Mutating a minibinder against a uracil-DNA glycosylase-like protein

A loop glutamate, flanked by a histidine and an arginine, stands out in this site on a uracil-DNA glycosylase-like domain-containing protein from Spirochaetia. Nearby, a helix presents two valines, a leucine and a lysine. The binder is a helical protein of 82 residues. All structures and outcomes here come from a model that predicts structure, and real binding may differ.

Target sequence: MLKGFAPIHTANSSVLILGTGPSVVSSLKQQYYGHERNAFWPIMASILAGPIENYEQKWDLLLANDIALWDVLAQFERKGSADSAYTEVIANDLRQFIDEHTQLRIILFNGKKAADLYRRLIGYYPVTVQFETLPSTSPAYTLDIGQKLKLWREAIIHPIQSLQKES

Starting binder sequence: MSPKERAQELLEEFKRAVRRAAKGDKGAIEEAKEAFRKLRKVLGLKDKELGELFDRHLDNEPEKYPLMIEFAEETVAMFLAQ

Predicted starting complex, target first:
């Protein structure tokens, strides 16, 4: 039985990024996207222009930019290493999270599986929040890194710039 | 021996040592650490925090052994698929 992590967030979070649940190495390290070959942190460092040499810097980078990080699954079982091995799933209370974060403008799914789980387990799409699915940062997802970065950048930078221009 | 064949050999060495350590063979703990260290080198893994974490878990947290084996299996599977 694997347990999901607490969210990284502030009251002012404007972007929420959702994965499915921690990988094996992330669970062992107790760190989001803990696999050294996962593209998530390099992509964040590139977009947000900050250091990621240790986990505290990674955490600080997101918080400094009002980006929340969580997963759809609060608890799950894995059978083998296949992506289809999620069983006994319990979702995080993402409806409550969304309702409590009044500055939230967009939810970004890290991969299609996270988006599908959200649709099936949560199914809550308030008109005040945009929803987008981005290419997975998993090392198993083979899309060109430049294309991944381009799509992730566009999805994150646009909402942040819009918020900064509001009076 | 090819890097893929070496990785498979080291994975089995690691798994055998971890299972013996789980049954109380204290000498197997050091064998597991050495096998994992060699495996990380063959796989090109550079995360020093992970190596230190595995060493601590092997010494102190046998309940983590199944998850450590799962990580090694997944990582070798990815390496073989290259």
């Amino acid at each position: 039985m694997l347990k999901g992590f607490a969210p990284i967030h502030t009251a002012n979070s404007s972007v929420l990024i959702l994965g499915t649940g921690p990988s094996v190495v992330s669970s062992l390290k107790q760190q989001y996207y803990g696999h050294e070959r996962n593209a998530f942190w390099p992509i964040m460092a590139s977009i947000l222009a900050g250091p990621i040499e240790n986990y505290e810097q990674k955490w600080d980078l997101l918080l400094a930019n009002d980006i929340a990080l969580w997963d759809v699954l609060a608890q799950f079982e894995r059978k083998g290493s296949a992506d289809s091995a999620y069983t006994e799933v319990i979702a995080n209370d993402l409806r409550q999270f969304i309702d409590e974060h009044t500055q939230l403008r967009i939810i970004l799914f890290n991969g299609k599986k996270a988006a599908d789980l959200y649709r099936r387990l949560i199914g809550y799409y308030p008109v005040t929040v945009q929803f987008e699915t981005l290419p997975s940062t998993s090392p198993a997802y083979t899309l060109d890194i430049g294309q991944k970065l381009k799509l992730w950048r566009e999805a994150i930078i646009h909402p942040i710039q819009s918020l900064q221009k509001e009076s | 021996m090819s890097p893929k064949e070496r990785a498979q050999e080291l994975l089995e060495e690691f798994k055998r040592a971890v299972r013996r350590a789980a049954k109380g063979d204290k000498g197997a703990i050091e064998e597991a650490k050495e096998a994992f260290r060699k495996l990380r080198k063959v796989l090109g893994l550079k995360d020093k925090e992970l190596g230190e974490l595995f060493d601590r878990h092997l010494d102190n947290e046998p309940e983590k052994y199944p998850l450590m084996i799962e990580f090694a299996e997944e990582t070798v599977a990815m390496f073989l698929a290259q």

At the start, the binder loop between helices 2 and 3 lies along target E36 and R37, while binder helices 3 and 4 cover target V24, V25, L28 and K29. Each step mutates the parent, meaning the best binder so far.

Step 1, G27A/K46Q, leaves predicted affinity about level, and the parent stays. Binder position 27, in helix 2, has no consistent contact with the target as either residue. Loop position 46 keeps its backbone hydrogen bond to target E36, which may explain why a different side chain is tolerated.

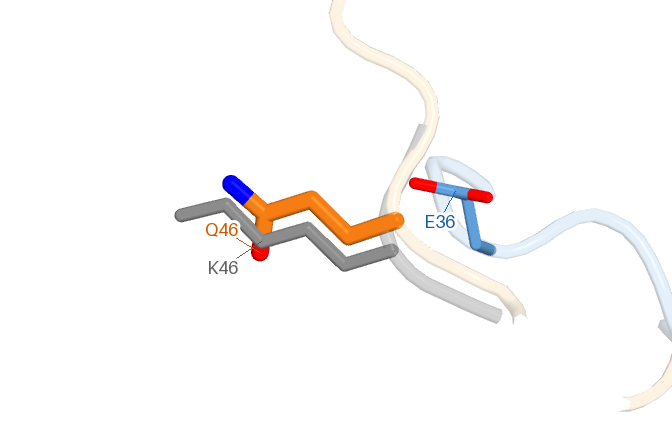
K46Q beside target E36, with the old side chain gray, the new one orange and target residues blue. Throughout, dashed lines are the polar contacts of just the one model drawn; a bond that most other predictions lack is treated as absent in the text.

Step 2, L45Y/L53Y, brings a large predicted loss. In the parent, loop residue L45 rests against target E36, and L53 in helix 3 lies over target L28 and K29. The mutant cannot be placed reliably on the target. Tyrosine may be too bulky or polar at either position.

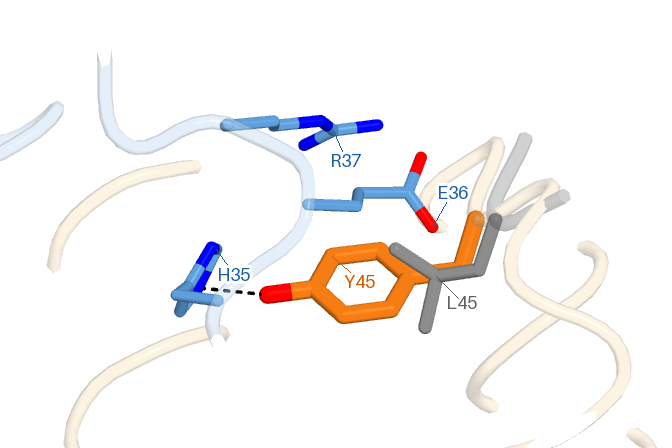
L45Y with target H35, E36 and R37.

With D47E/F71Y in step 3, predicted affinity falls sharply. The longer acid at binder loop position 47 keeps the salt bridge to target K29 and the backbone hydrogen bond to target E36. In helix 4, Y71 retains phenylalanine's contact with target V25 and adds V24 and H35. These contacts do not explain the loss, but they show that touching more of the target need not help.

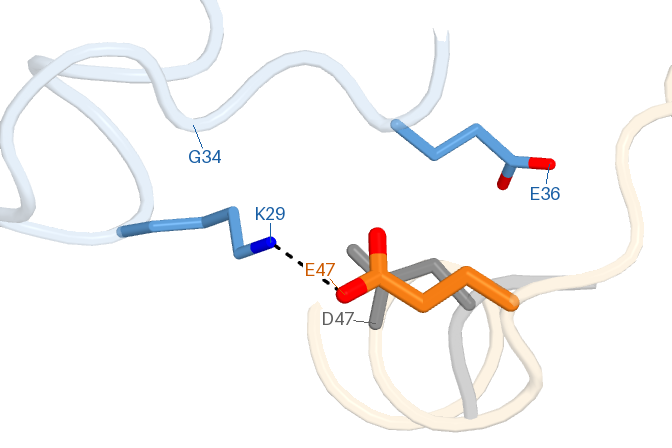
D47E with target K29, G34 and E36.

Step 4 makes E70Y/T75D, both in helix 4, and the predicted loss is again large. Binder Y70 keeps the contact with target V24 and also reaches R78 and G80. Binder D75 hydrogen-bonds to target H35, which threonine only grazed. Nothing in these added contacts accounts for the result, and either mutation could be responsible.

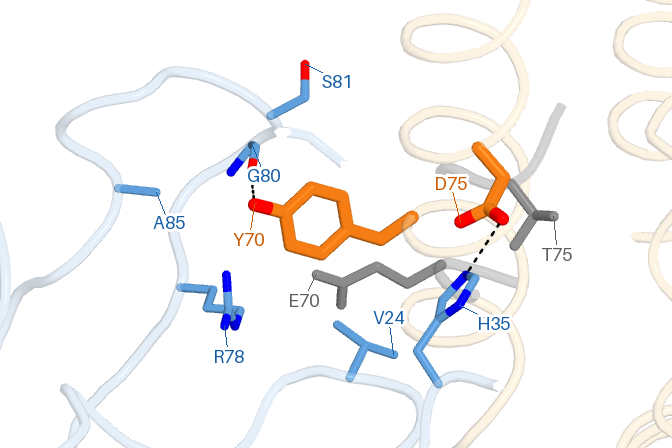
E70Y/T75D with target V24, H35, R78, G80 and S81.

In step 5, L45K alone sends predicted affinity steeply down. Leucine lay against target E36, and with lysine the model finds no dependable binding arrangement. A positive charge beside a glutamate looks attractive, but target R37 is adjacent, and the spot probably suits a branched hydrocarbon that can lean on the nonpolar stems of these charged residues.

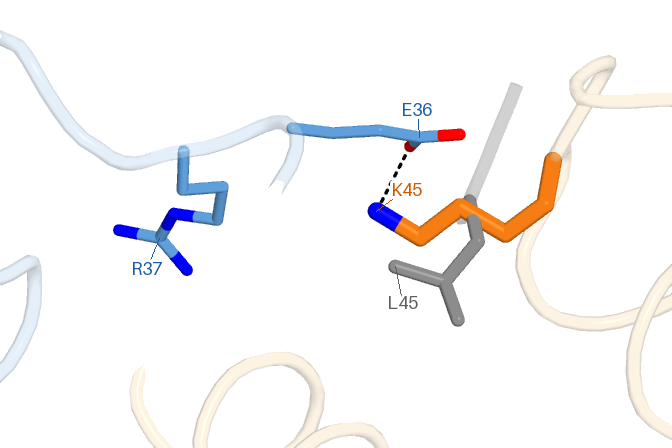
L45K with target E36 and R37.

Step 6, L67K/M78E, gives a predicted loss. In helix 4, K67 touches target L2, V24 and L28 as leucine did, but brings a charge to a hydrophobic patch. Binder M78 sat against target P139, whereas E78 only brushes target H35, P139 and A140. Trading a nonpolar side chain for a charged one could be costly at either place.

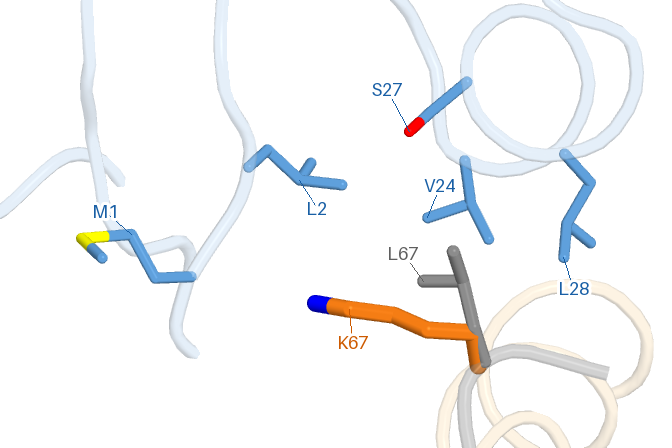
L67K with target L2, V24 and L28.

Step 7 makes T75E, and predicted affinity rises. Where threonine scarcely reached target H35, glutamate lies against it and forms a hydrogen bond. Its longer side chain plausibly spans the gap and offers the histidine a good acceptor. Aspartate also bonded there in step 4, so that loss may reflect E70Y or the shorter acid's geometry. T75E is carried forward.

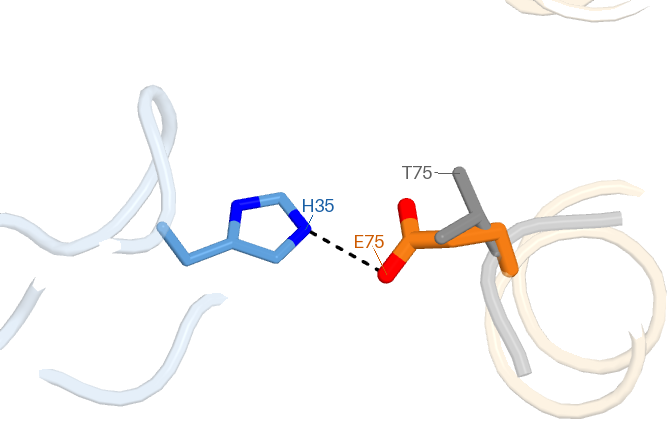
T75E beside target H35.

Step 8, L45S/E74V, produces a large predicted loss. Binder S45 hydrogen-bonds to target E36 in place of leucine's packing, while the backbone hydrogen bonds from binder L43 and G44 to target R37, and from binder D47 to target E36, disappear. In helix 4, V74 still meets target S81 but lacks the glutamate's salt bridge to target R78. Both the loosened loop and the missing charge pair may contribute.

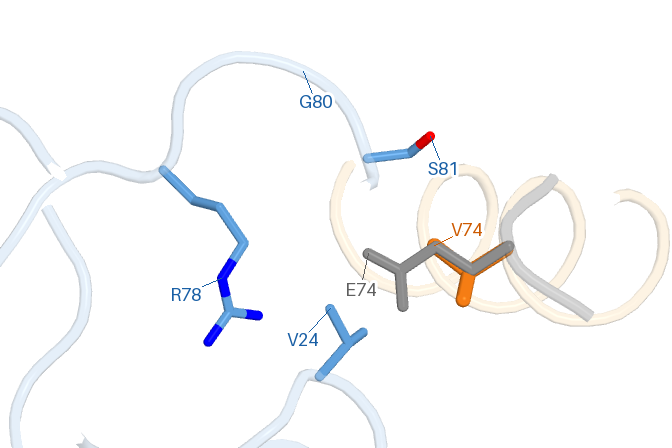
E74V with target V24, R78, G80 and S81.

Step 9, L11A/H57L, produces a predicted gain. Binder position 11, in helix 1, makes no lasting target contact, and position 57, in helix 3, only skims target L28 before and after. Elsewhere, binder M68 and E74 pick up target L28 and V24 respectively, while binder E49 loses target K29. The helices may settle better on the hydrophobic patch, though neither mutation can be credited alone. Both join the parent.

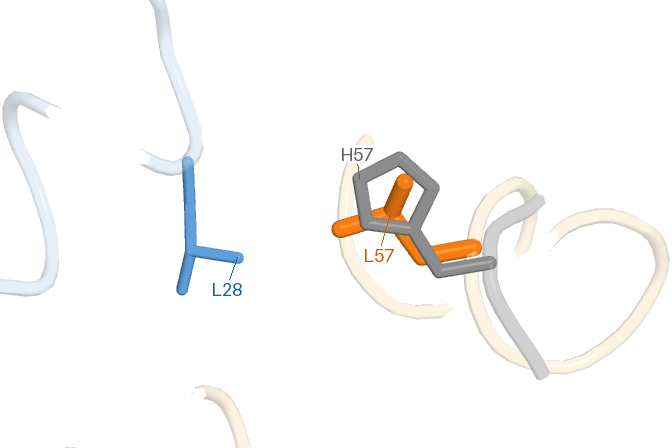
H57L beside target L28.

After K38R in step 10, predicted affinity is essentially unchanged. This helix 2 position keeps its positive charge and engages the target in neither form. The mutation is not kept.

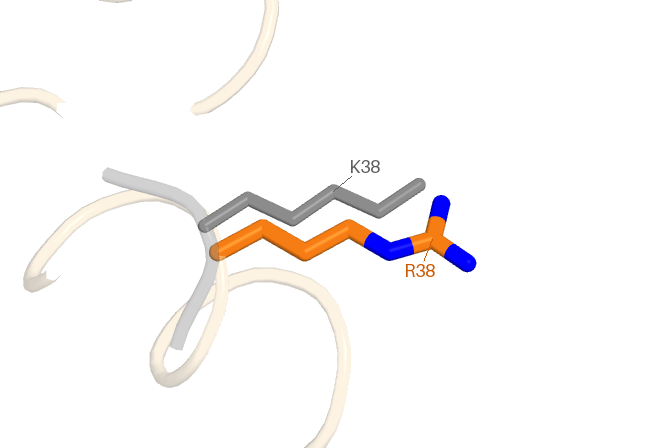
K38R, with no target residue near enough to draw.

Step 11 makes L67Y/E75M, and predicted affinity falls a long way. Binder Y67 gains a hydrogen bond to the backbone of target M1 and keeps target L2 and L28, but loses V24. Binder M75 still lies against target H35 without glutamate's hydrogen bond. Helix 4 also sheds contacts at M68, E74 and M78, which suggests that the pair disturbs how it sits.

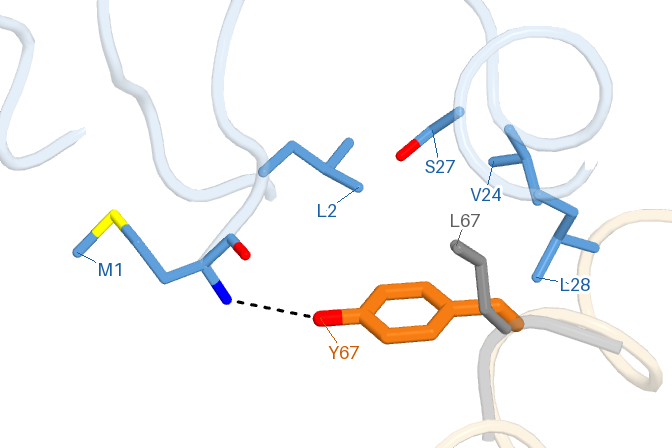
L67Y with target M1, L2, V24 and L28.

With R40M/G51I in step 12, predicted affinity rises. Neither original residue had a regular target contact; now M40, in helix 2, just grazes target E36, and I51, in helix 3, still has none. Binder L45, E49 and L50 gain contacts with target R37, K29 and V25 respectively, while binder M68 leaves target L28. The benefit may be indirect, perhaps from steadier helices on either side of the loop. Both mutations are carried forward, their separate effects unknown.

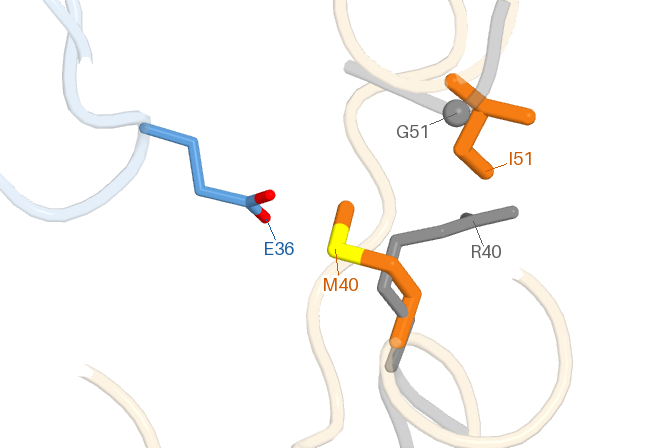
R40M/G51I with target E36.

Step 13, D47N, causes a large predicted loss. Binder D47 made a salt bridge to target K29 and a backbone hydrogen bond to target E36. Asparagine, similar in size but neutral, keeps only a faint touch on E36. Binder E49 also loses target K29 and Q31, and binder L50 loses target V25. The charge seems to anchor this region despite the nearby negative E36, although step 3 shows that keeping the salt bridge is no guarantee.

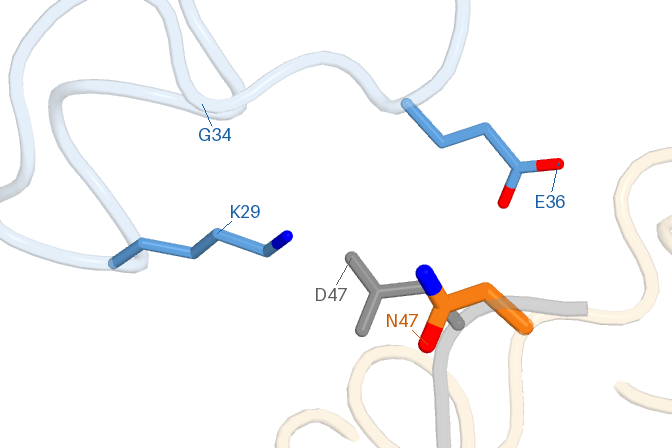
D47N with target K29, G34 and E36.

Step 14 introduces D47L/E74P, and predicted affinity falls heavily. No trustworthy placement of the mutant emerges. Leucine cannot form the salt bridge to target K29, and proline may distort helix 4 where binder E74 met target V24 and S81. Either could upset the interface.

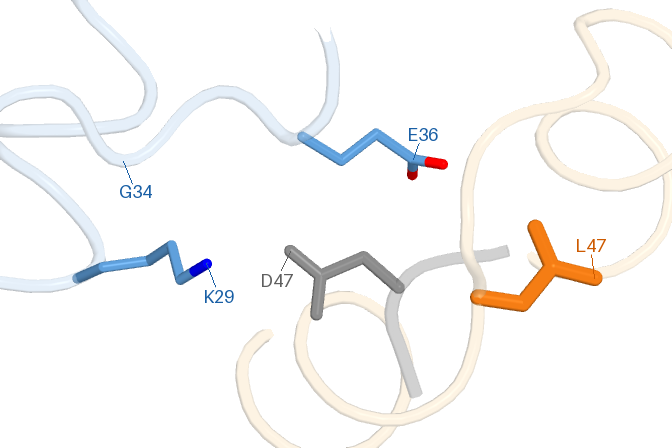
D47L laid onto the parent's pose, with target K29, G34 and E36.

For L53Y/L67A in step 15, the result is a large predicted loss. Binder Y53 keeps target L28 but gives up K29, as do binder E49 and L50. The small A67 hardly reaches target V24, where leucine covered L2, V24 and L28. Together the mutations appear to leave the target helix poorly covered.

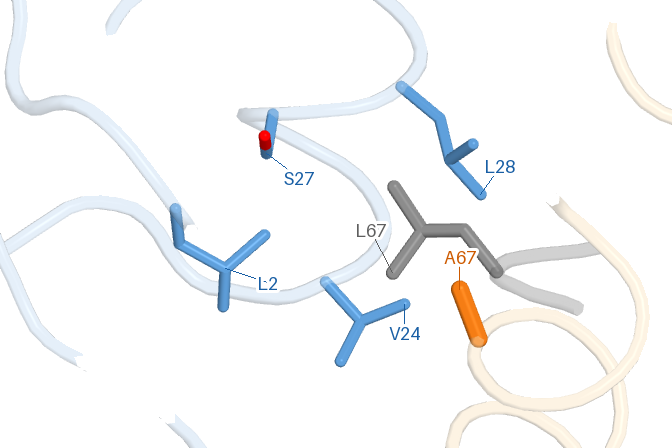
L67A with target L2, V24, S27 and L28.

In step 16, G27A/L45D, predicted affinity falls steeply. Binder position 27 again stays out of the interface. Binder D45 makes only glancing contact with target E36, where leucine lay against both E36 and R37, and the backbone hydrogen bonds of binder L43, G44 and K46 to those residues vanish. Since G27A was tolerated in step 1, repulsion between the new acid and target E36 is a plausible cause.

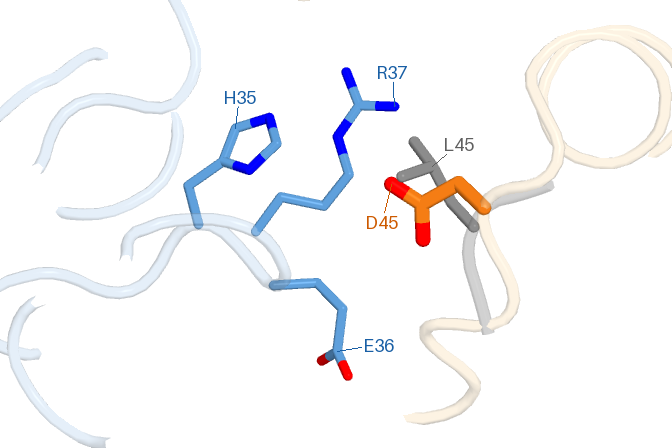
L45D with target H35, E36 and R37.

Step 17, L45H/L57W, gives a large predicted loss. The model cannot settle on a position for this binder, so its contacts are unknown. A polar ring replaces the leucine against target E36 and R37, and a bulky tryptophan replaces the one that skimmed target L28. Their effects cannot be separated.

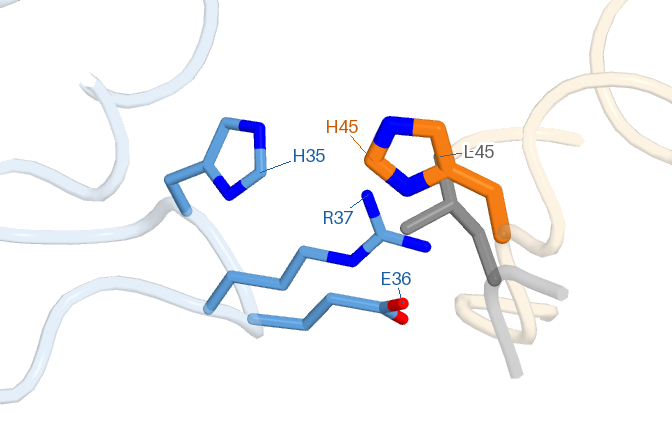
L45H with target H35, E36 and R37.

With L45K/L67S in step 18, predicted affinity falls far below the parent's. Binder K45 forms a salt bridge to target E36 and a hydrogen bond to target H35, but sits near the positive R37, which loses its backbone hydrogen bonds with binder L43 and G44. Binder S67 keeps target L28 and loses L2 and V24. The new polar contacts apparently do not repay what the two leucines provided.

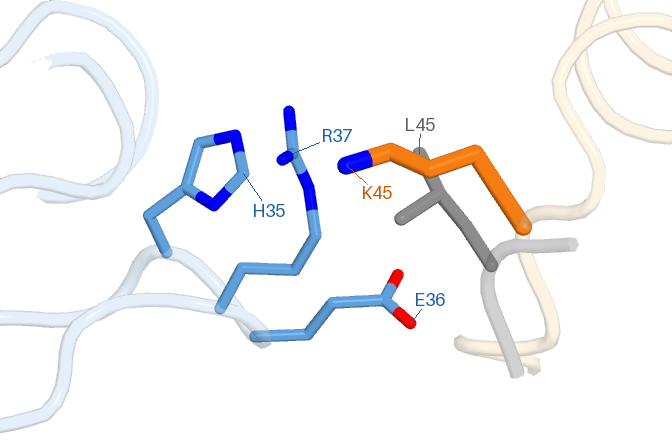
L45K with target H35, E36 and R37.

The best design is the parent from step 12, which carries L11A/R40M/G51I/H57L/T75E. It shows a large predicted gain over the start, and its interface is modelled with confidence.

Final binder sequence: MSPKERAQELAEEFKRAVRRAAKGDKGAIEEAKEAFRKLMKVLGLKDKELIELFDRLLDNEPEKYPLMIEFAEEEVAMFLAQ

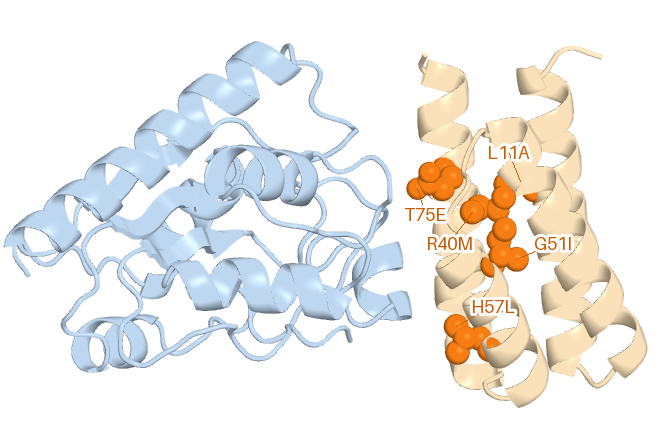
The final complex, with the target pale blue, the binder pale orange and the side chains that differ from the start as orange spheres.

Against this target, the predictions favor a binder loop held to target E36 and R37 by backbone hydrogen bonds, with leucine at position 45 and aspartate at 47 pairing with target K29. They also favor glutamate at binder position 75, bonding to target H35. Over target V24, V25 and L28, the favored design keeps a hydrophobic face of L50, L53, F54, L67 and F71, edged by E70 and E74, although the tested positions there were only ever changed in pairs. Predicted gains can also come from positions with little or no target contact, as with L11A/H57L and R40M/G51I.

The predictions argue most directly against lysine at binder position 45 and against neutralizing D47. Every variant that put a polar, charged or aromatic residue at 45, put tyrosine at 53 or replaced L67 had lower predicted affinity. An extra hydrogen bond or salt bridge appears to be a poor trade when it costs the loop's backbone bonds or the hydrophobic cover on the target helix.